The target was a sulfurtransferase.

Target sequence: MNNLNADFHVARDTEGYLIDPTDWNELVAAQLAAEEGIELSEVYWPLLRFMRDAWTTNHIAPDVRHVLDFLVSEQGFDKKTAKQQLYKLFPYGYVKQACKIAGMQRPRVWSTG

Starting binder sequence: HRLTPAQFRAAAKRRFRAYMRRNGYSDAEWERNFGPEAGEEGDDLLFELLEMFFAEHGEEIQQ

The predicted pose of the binder on its target:
């Protein structure tokens, strides 16, 4: 039962986010990406690992600024090309796609305004 | 009718600008902070604000 095993046994909310981020593994990530129409080539994995490491440390999903800083400081991008890279990897947005694929709970966005 | 990524981003920007107007953000302030003269800092700020707007209003934009 290999083709459905990981995605059928992992609890998801109604928008498809993992309920428990500790259920995540690379097979789960590939299935979440496939639902978004994304094939996880090698270029995705440094970013996904950065996000998982940040979540382990802080217990919240990193915001888009933290991801841009990672791309600039550790992946050789500048600010402009880092944004272009994020659009290339996640065409419909960091929160809707990257956070979901990285196995994070739906980000809670609070607004002071 | 699912929007293409480019259509989605354009719609998001239009809706965010309309939201800002409804909340008192003038067109002059918009051009100063997000127009061509705002440069890379304006582009960075707009990018971040649009991602927050996506998180809150994204389903409405797709419709």
């Amino acid at each position: 039962m290999n083709n459905l095993n990981a995605d059928f046994h992992v609890a998801r909310d109604t928008e498809g986010y993992l309920i428990d981020p500790t259920d995540w593994n690379e097979l789960v990530a590939a299935q979440l990406a496939a639902e978004e129409g994304i094939e996880l080539s090698e270029v995705y994995w440094p970013l996904l690992r950065f996000m998982r490491d940040a979540w382990t440390t802080n217990h919240i999903a990193p915001d888009v600024r933290h991801v841009l800083d990672f791309l600039v400081s550790e992946q050789g991008f500048d600010k402009k090309t880092a944004k272009q890279q994020l659009y290339k990897l996640f065409p419909y947005g960091y929160v809707k796609q990257a956070c979901k694929i990285a196995g994070m709970q739906r980000p809670r966005v609070w607004s002071t305004g | 009718h699912r929007l293409t990524p480019a259509q989605f981003r354009a719609a998001a920007k239009r809706r965010f600008r309309a939201y800002m107007r409804r909340n008192g953000y003038s067109d002059a302030e918009w051009e100063r902070n997000f127009g061509p003269e705002a440069g890379e800092e304006g582009d960075d700020l707009l990018f971040e604000l649009l991602e927050m707007f996506f998180a809150e209003h994204g389903e409405e934009i797709q419709q």

Every structure and binding outcome described here was computationally predicted, not measured.

The first candidate, R9S in helix 1 of the binder, was a poorer predicted binder than the starting design. Neither could be placed reliably on the target, so no contact explained the difference. The starting design remained the parent, the best design so far and the basis for the next edit.

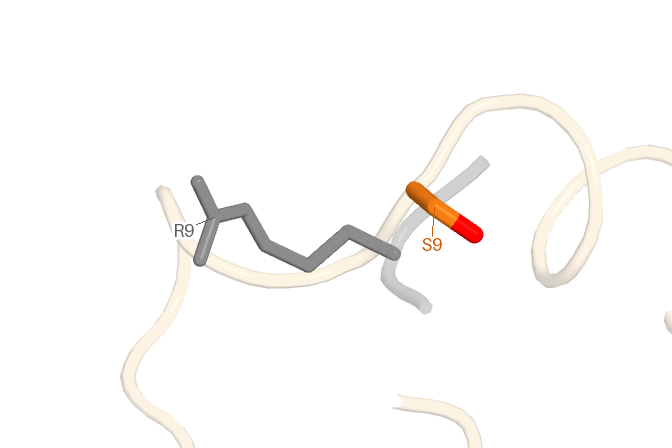
R9S, with the old binder laid onto the new pose, the old side chain gray and the new one orange; target residues, otherwise blue, were too distant to draw. In every panel, a dashed line is a polar contact in that particular model; a bond that most other predictions lack is treated as absent in the text.

R9E/E51R, which reversed a charge in each of helices 1 and 3, reduced predicted binding. The binder's placement was still uncertain, and the effects of the two edits could not be separated. Neither was kept.

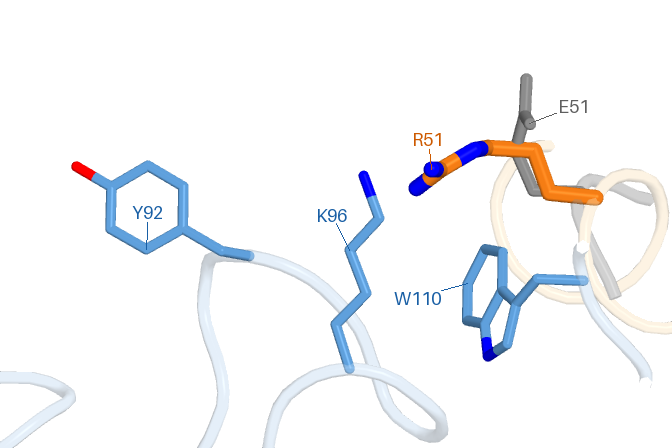
E51R, with the old binder laid onto the new pose, near target Y92, K96 and W110.

P5V was predicted to be deleterious. It exchanged a rigid proline in helix 1 for a branched valine, but there was no trustworthy interface from which to read a cause. Proline stayed.

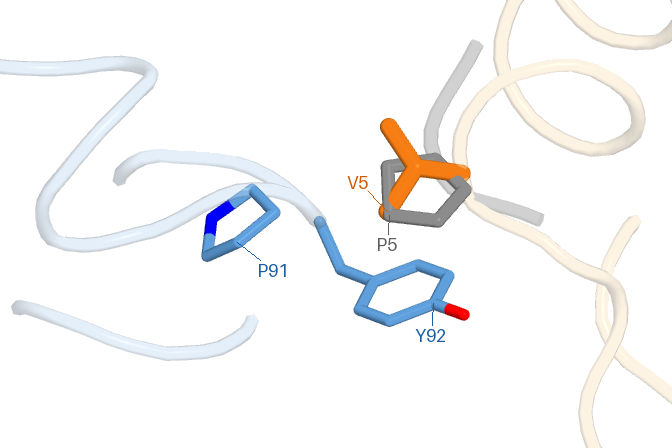
P5V beside target P91 and Y92.

With T4S, predicted binding was essentially unchanged. This loop edit removed a methyl group while preserving the hydroxyl, and it left the binding mode unresolved. The parent kept its threonine.

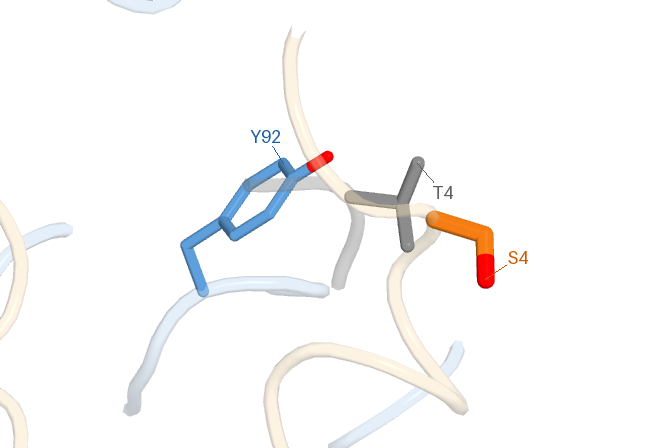
T4S near target Y92.

E48Y, in helix 3, made the modelled interaction far stronger. The binder now had a well-defined position, with Y48 lying against target D63, V64 and R65. An aromatic ring can cover valine and the aliphatic part of arginine, whereas glutamate offers little nonpolar surface and may have been repelled by D63. This candidate became the parent.

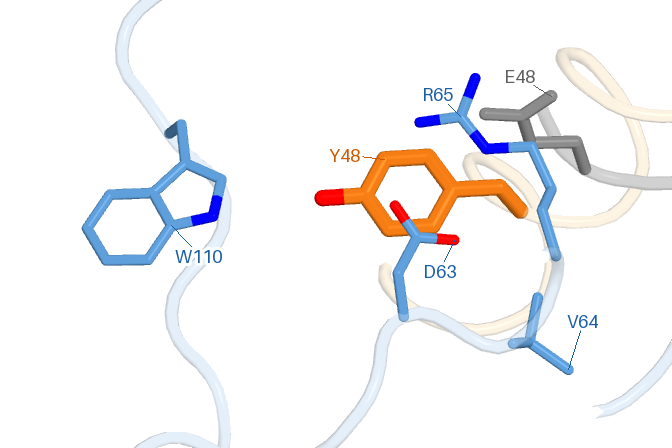
E48Y with target D63, V64, R65 and W110.

The predicted effect of M52L, one turn further along helix 3, was negative. Methionine had rested on target P107, while leucine only grazed target V95 and V109. The shorter, branched side chain probably lacked the reach to fit against these loop residues, and the edit was dropped.

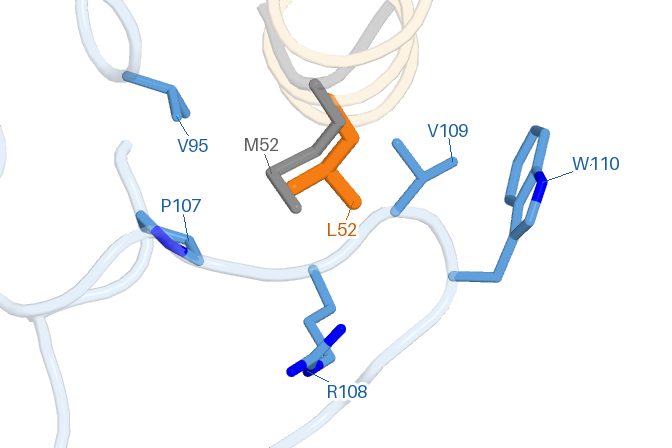
M52L among target V95, P107, R108, V109 and W110.

R9Y reduced predicted binding and was set aside. In the parent, R9 lay along target Y87 and donated a hydrogen bond to the backbone of target P91. With tyrosine, the binder's placement became uncertain, suggesting that a stiff ring could not reproduce arginine's flexible reach and polar tip.

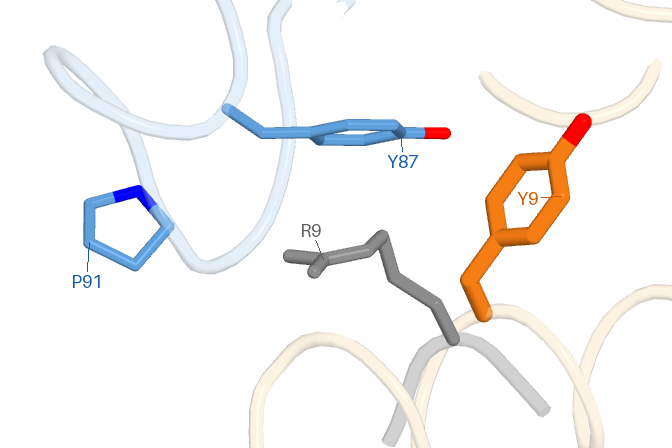
R9Y beside target Y87 and P91.

L45Y/M52D, both in helix 3, gave a far poorer predicted binder. L45 had only brushed target R65, and M52 had contacted target P107; the candidate had no reliable binding mode. Placing a charged aspartate against a nonpolar patch was a plausible cost, although the larger residue at 45 could also have contributed. Both edits were discarded.

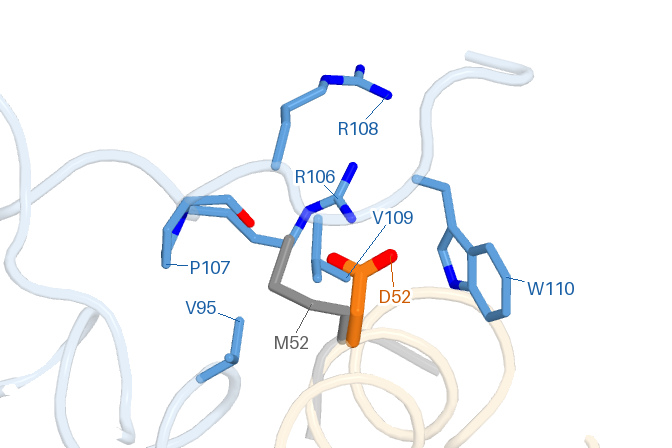
M52D with target V95 and the stretch from R106 to W110.

A55Y was predicted to be strongly deleterious. The alanine's methyl group, on helix 3, had sat against target V95, and with tyrosine the complex was no longer modelled with confidence. There was probably too little room for a ring at such a close approach. Alanine was retained.

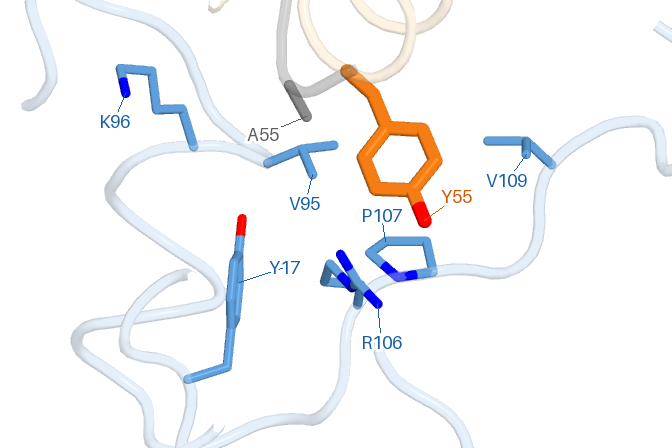
A55Y among target Y17, V95, K96, R106, P107 and V109.

G58F improved predicted binding and was carried forward. Glycine, late in helix 3, had made no consistent contact, whereas phenylalanine met target Y92 and K96. Binder A55 also gained contact with K96. The ring probably helped by covering the tyrosine and the lysine's hydrocarbon stem, and replacing glycine may also have steadied the helix.

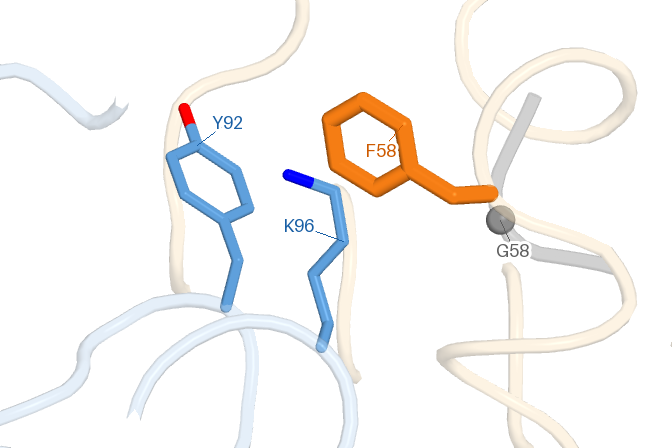
G58F beside target Y92 and K96.

The modelled interaction got stronger with E51Q. Like glutamate, glutamine touched target V64 and Y94 and hydrogen-bonded to the Y94 backbone, but it gave up contact with target G93 and added a hydrogen bond to target Y87. Elsewhere, binder L49 came against target W110, while the salt bridges from binder E40 to target K79 and from binder E56 to target R106 disappeared. A neutral amide, able both to donate and to accept hydrogen bonds, likely suited this partly nonpolar site better than a charge. Q51 entered the parent.

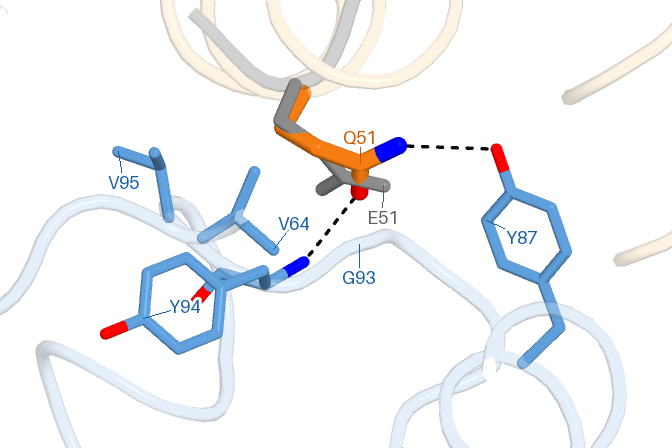
E51Q among target V64, Y87, G93, Y94 and V95.

M52Y/F54M was predicted to be beneficial. In this parent M52 contacted target V109, whereas Y52 spanned target V95, P107 and V109. On the same helix, M54 preserved phenylalanine's contact with target Y87 and also reached target Y92. Binder E40 traded its packing against target K79 for a restored salt bridge, and binder Y48 lost contact with target W110. A broad ring at 52 and a flexible chain at 54 may each have fitted the surface better, but neither was tested alone. Both were kept.

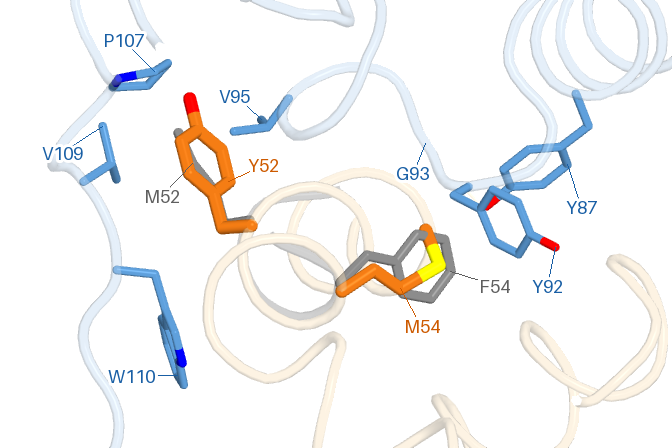
M52Y/F54M with target Y87, Y92, V95, P107 and V109.

Y19H, in helix 1, was predicted to be neutral. Neither tyrosine nor histidine engaged the target consistently, which was in keeping with that outcome. The parent stayed as it was.

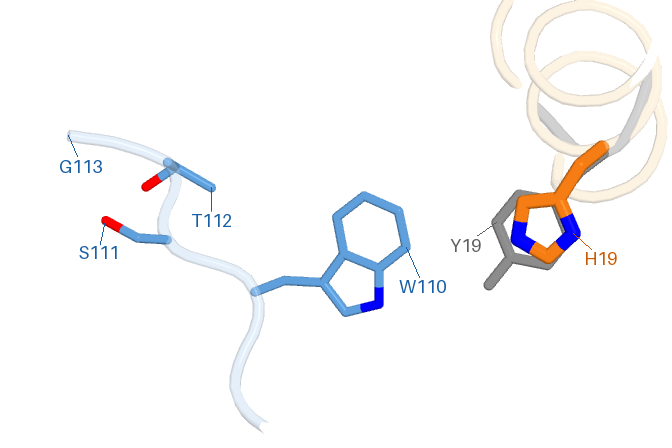
Y19H near target W110, S111, T112 and G113.

H57L made the modelled interaction weaker and was not kept. Neither side chain at this helix 3 position held a lasting contact with the target, and binder E56 even regained its salt bridge to target R106. The contacts did not explain the loss.

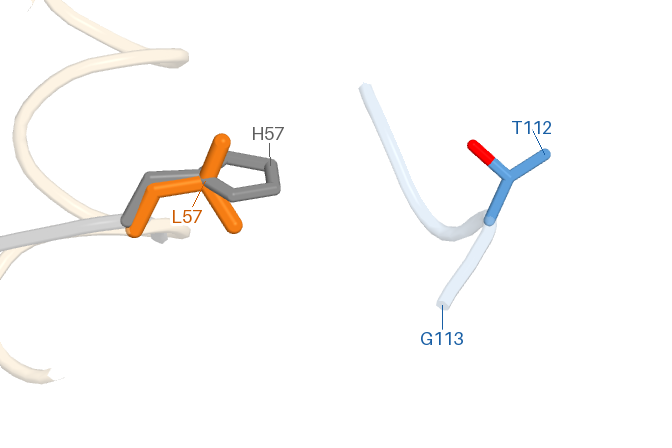
H57L near target T112 and G113.

With D44L/Q51W, predicted binding was greatly reduced. D44, on helix 3, had formed salt bridges with target K79 and K83, and Q51 had hydrogen-bonded to target Y87 and the Y94 backbone. The candidate could not be positioned reliably. Leucine cannot pair with a lysine's charge, and tryptophan may have overfilled the glutamine's site, so either edit could have been responsible. Both were dropped.

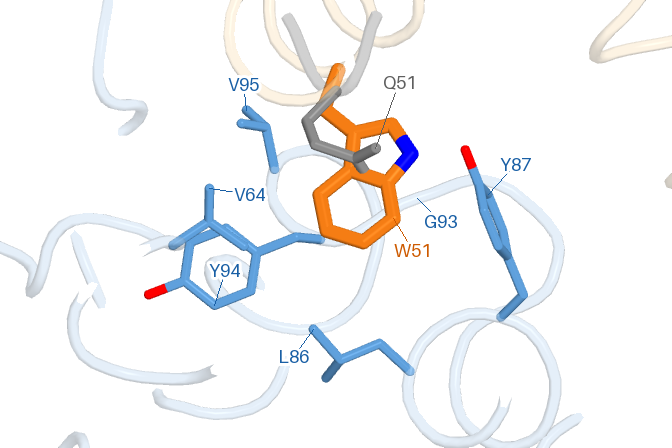
Q51W among target V64, L86, Y87, G93, Y94 and V95.

The predicted effect of F47Q/Q51K was strongly negative. F47, in the middle of helix 3, had nestled among target V64, L68, K83, L86 and Y87, next to the site where Q51 made its hydrogen bonds. No dependable binding mode remained after the edits. Losing the ring probably left a hydrophobic patch poorly covered, while lysine brought a charge back to position 51, but their shares were unknown. The parent was retained.

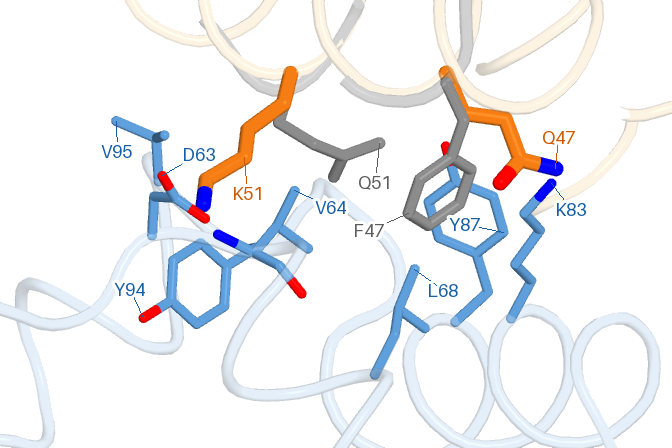
F47Q/Q51K, laid onto the parent's pose, with target V64, L68, K83, Y87 and Y94.

E40Y/F53L, both in helix 3, was a much poorer predicted binder. The salt bridge from E40 to target K79 gave way to a hydrogen bond and packing between Y40 and that lysine, and binder L3 gained a backbone hydrogen bond to target Y92. Position 53 had no persistent target contact before or after. The lost charge pair may have mattered, or F53 may have supported the binder's own fold. Neither edit was adopted.

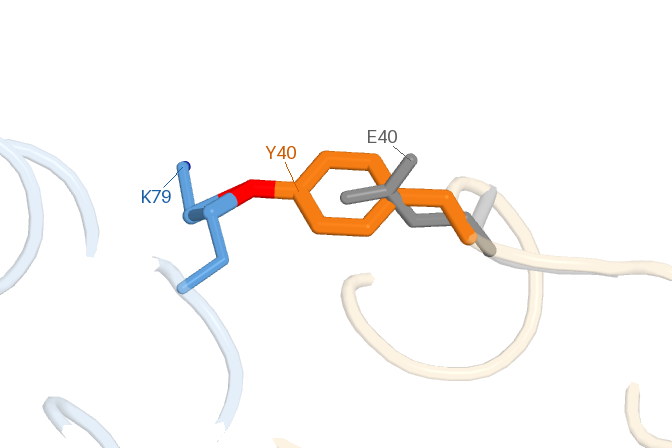
E40Y beside target K79.

The best design overall carried E48Y/E51Q/M52Y/F54M/G58F. It was a far better predicted binder than the starting design, and its interface was modelled with confidence.

Final binder sequence: HRLTPAQFRAAAKRRFRAYMRRNGYSDAEWERNFGPEAGEEGDDLLFYLLQYFMAEHFEEIQQ

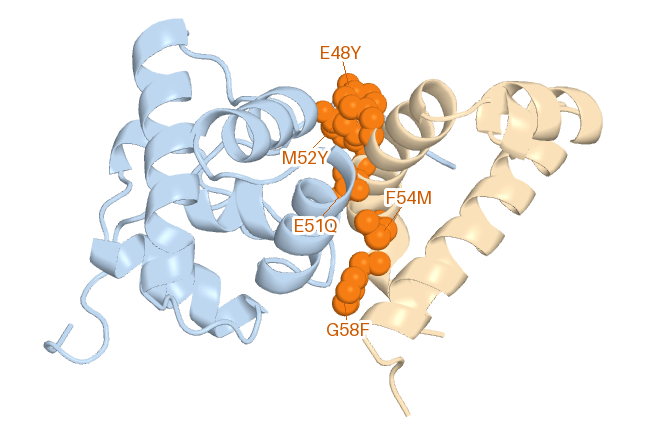
The whole final complex, with the target pale blue, the binder pale orange and the side chains that differ from the start as orange spheres.

Against this target, the predictions favored a helix 3 with a largely aromatic and nonpolar face. The clearest gains from single edits came from tyrosine at 48, against target D63, V64 and R65; phenylalanine at 58, against target Y92 and K96; and neutral glutamine at 51, hydrogen-bonded to target Y87 and the Y94 backbone. Binder Y52 and M54 were favored as a pair, the former covering target V95, P107 and V109 and the latter target Y87 and Y92.

The predictions also favored keeping a small alanine at 55, against target V95 and K96, and an arginine at 9, where helix 1 reached target Y87 and P91. Binder P5 and F8 rested nearby on target P91 and Y92, respectively. A hydrophobic ring at 47 and acidic residues at 40 and 44, facing the target's K79 and K83 patch, appeared worth preserving, though that evidence came from contacts and paired edits only. The edits the predictions disfavored included a bulky ring at 55, leucine at 52 or 57, and replacement of P5 or R9, along with combinations that put aspartate at 52 or a large or positively charged side chain at 51.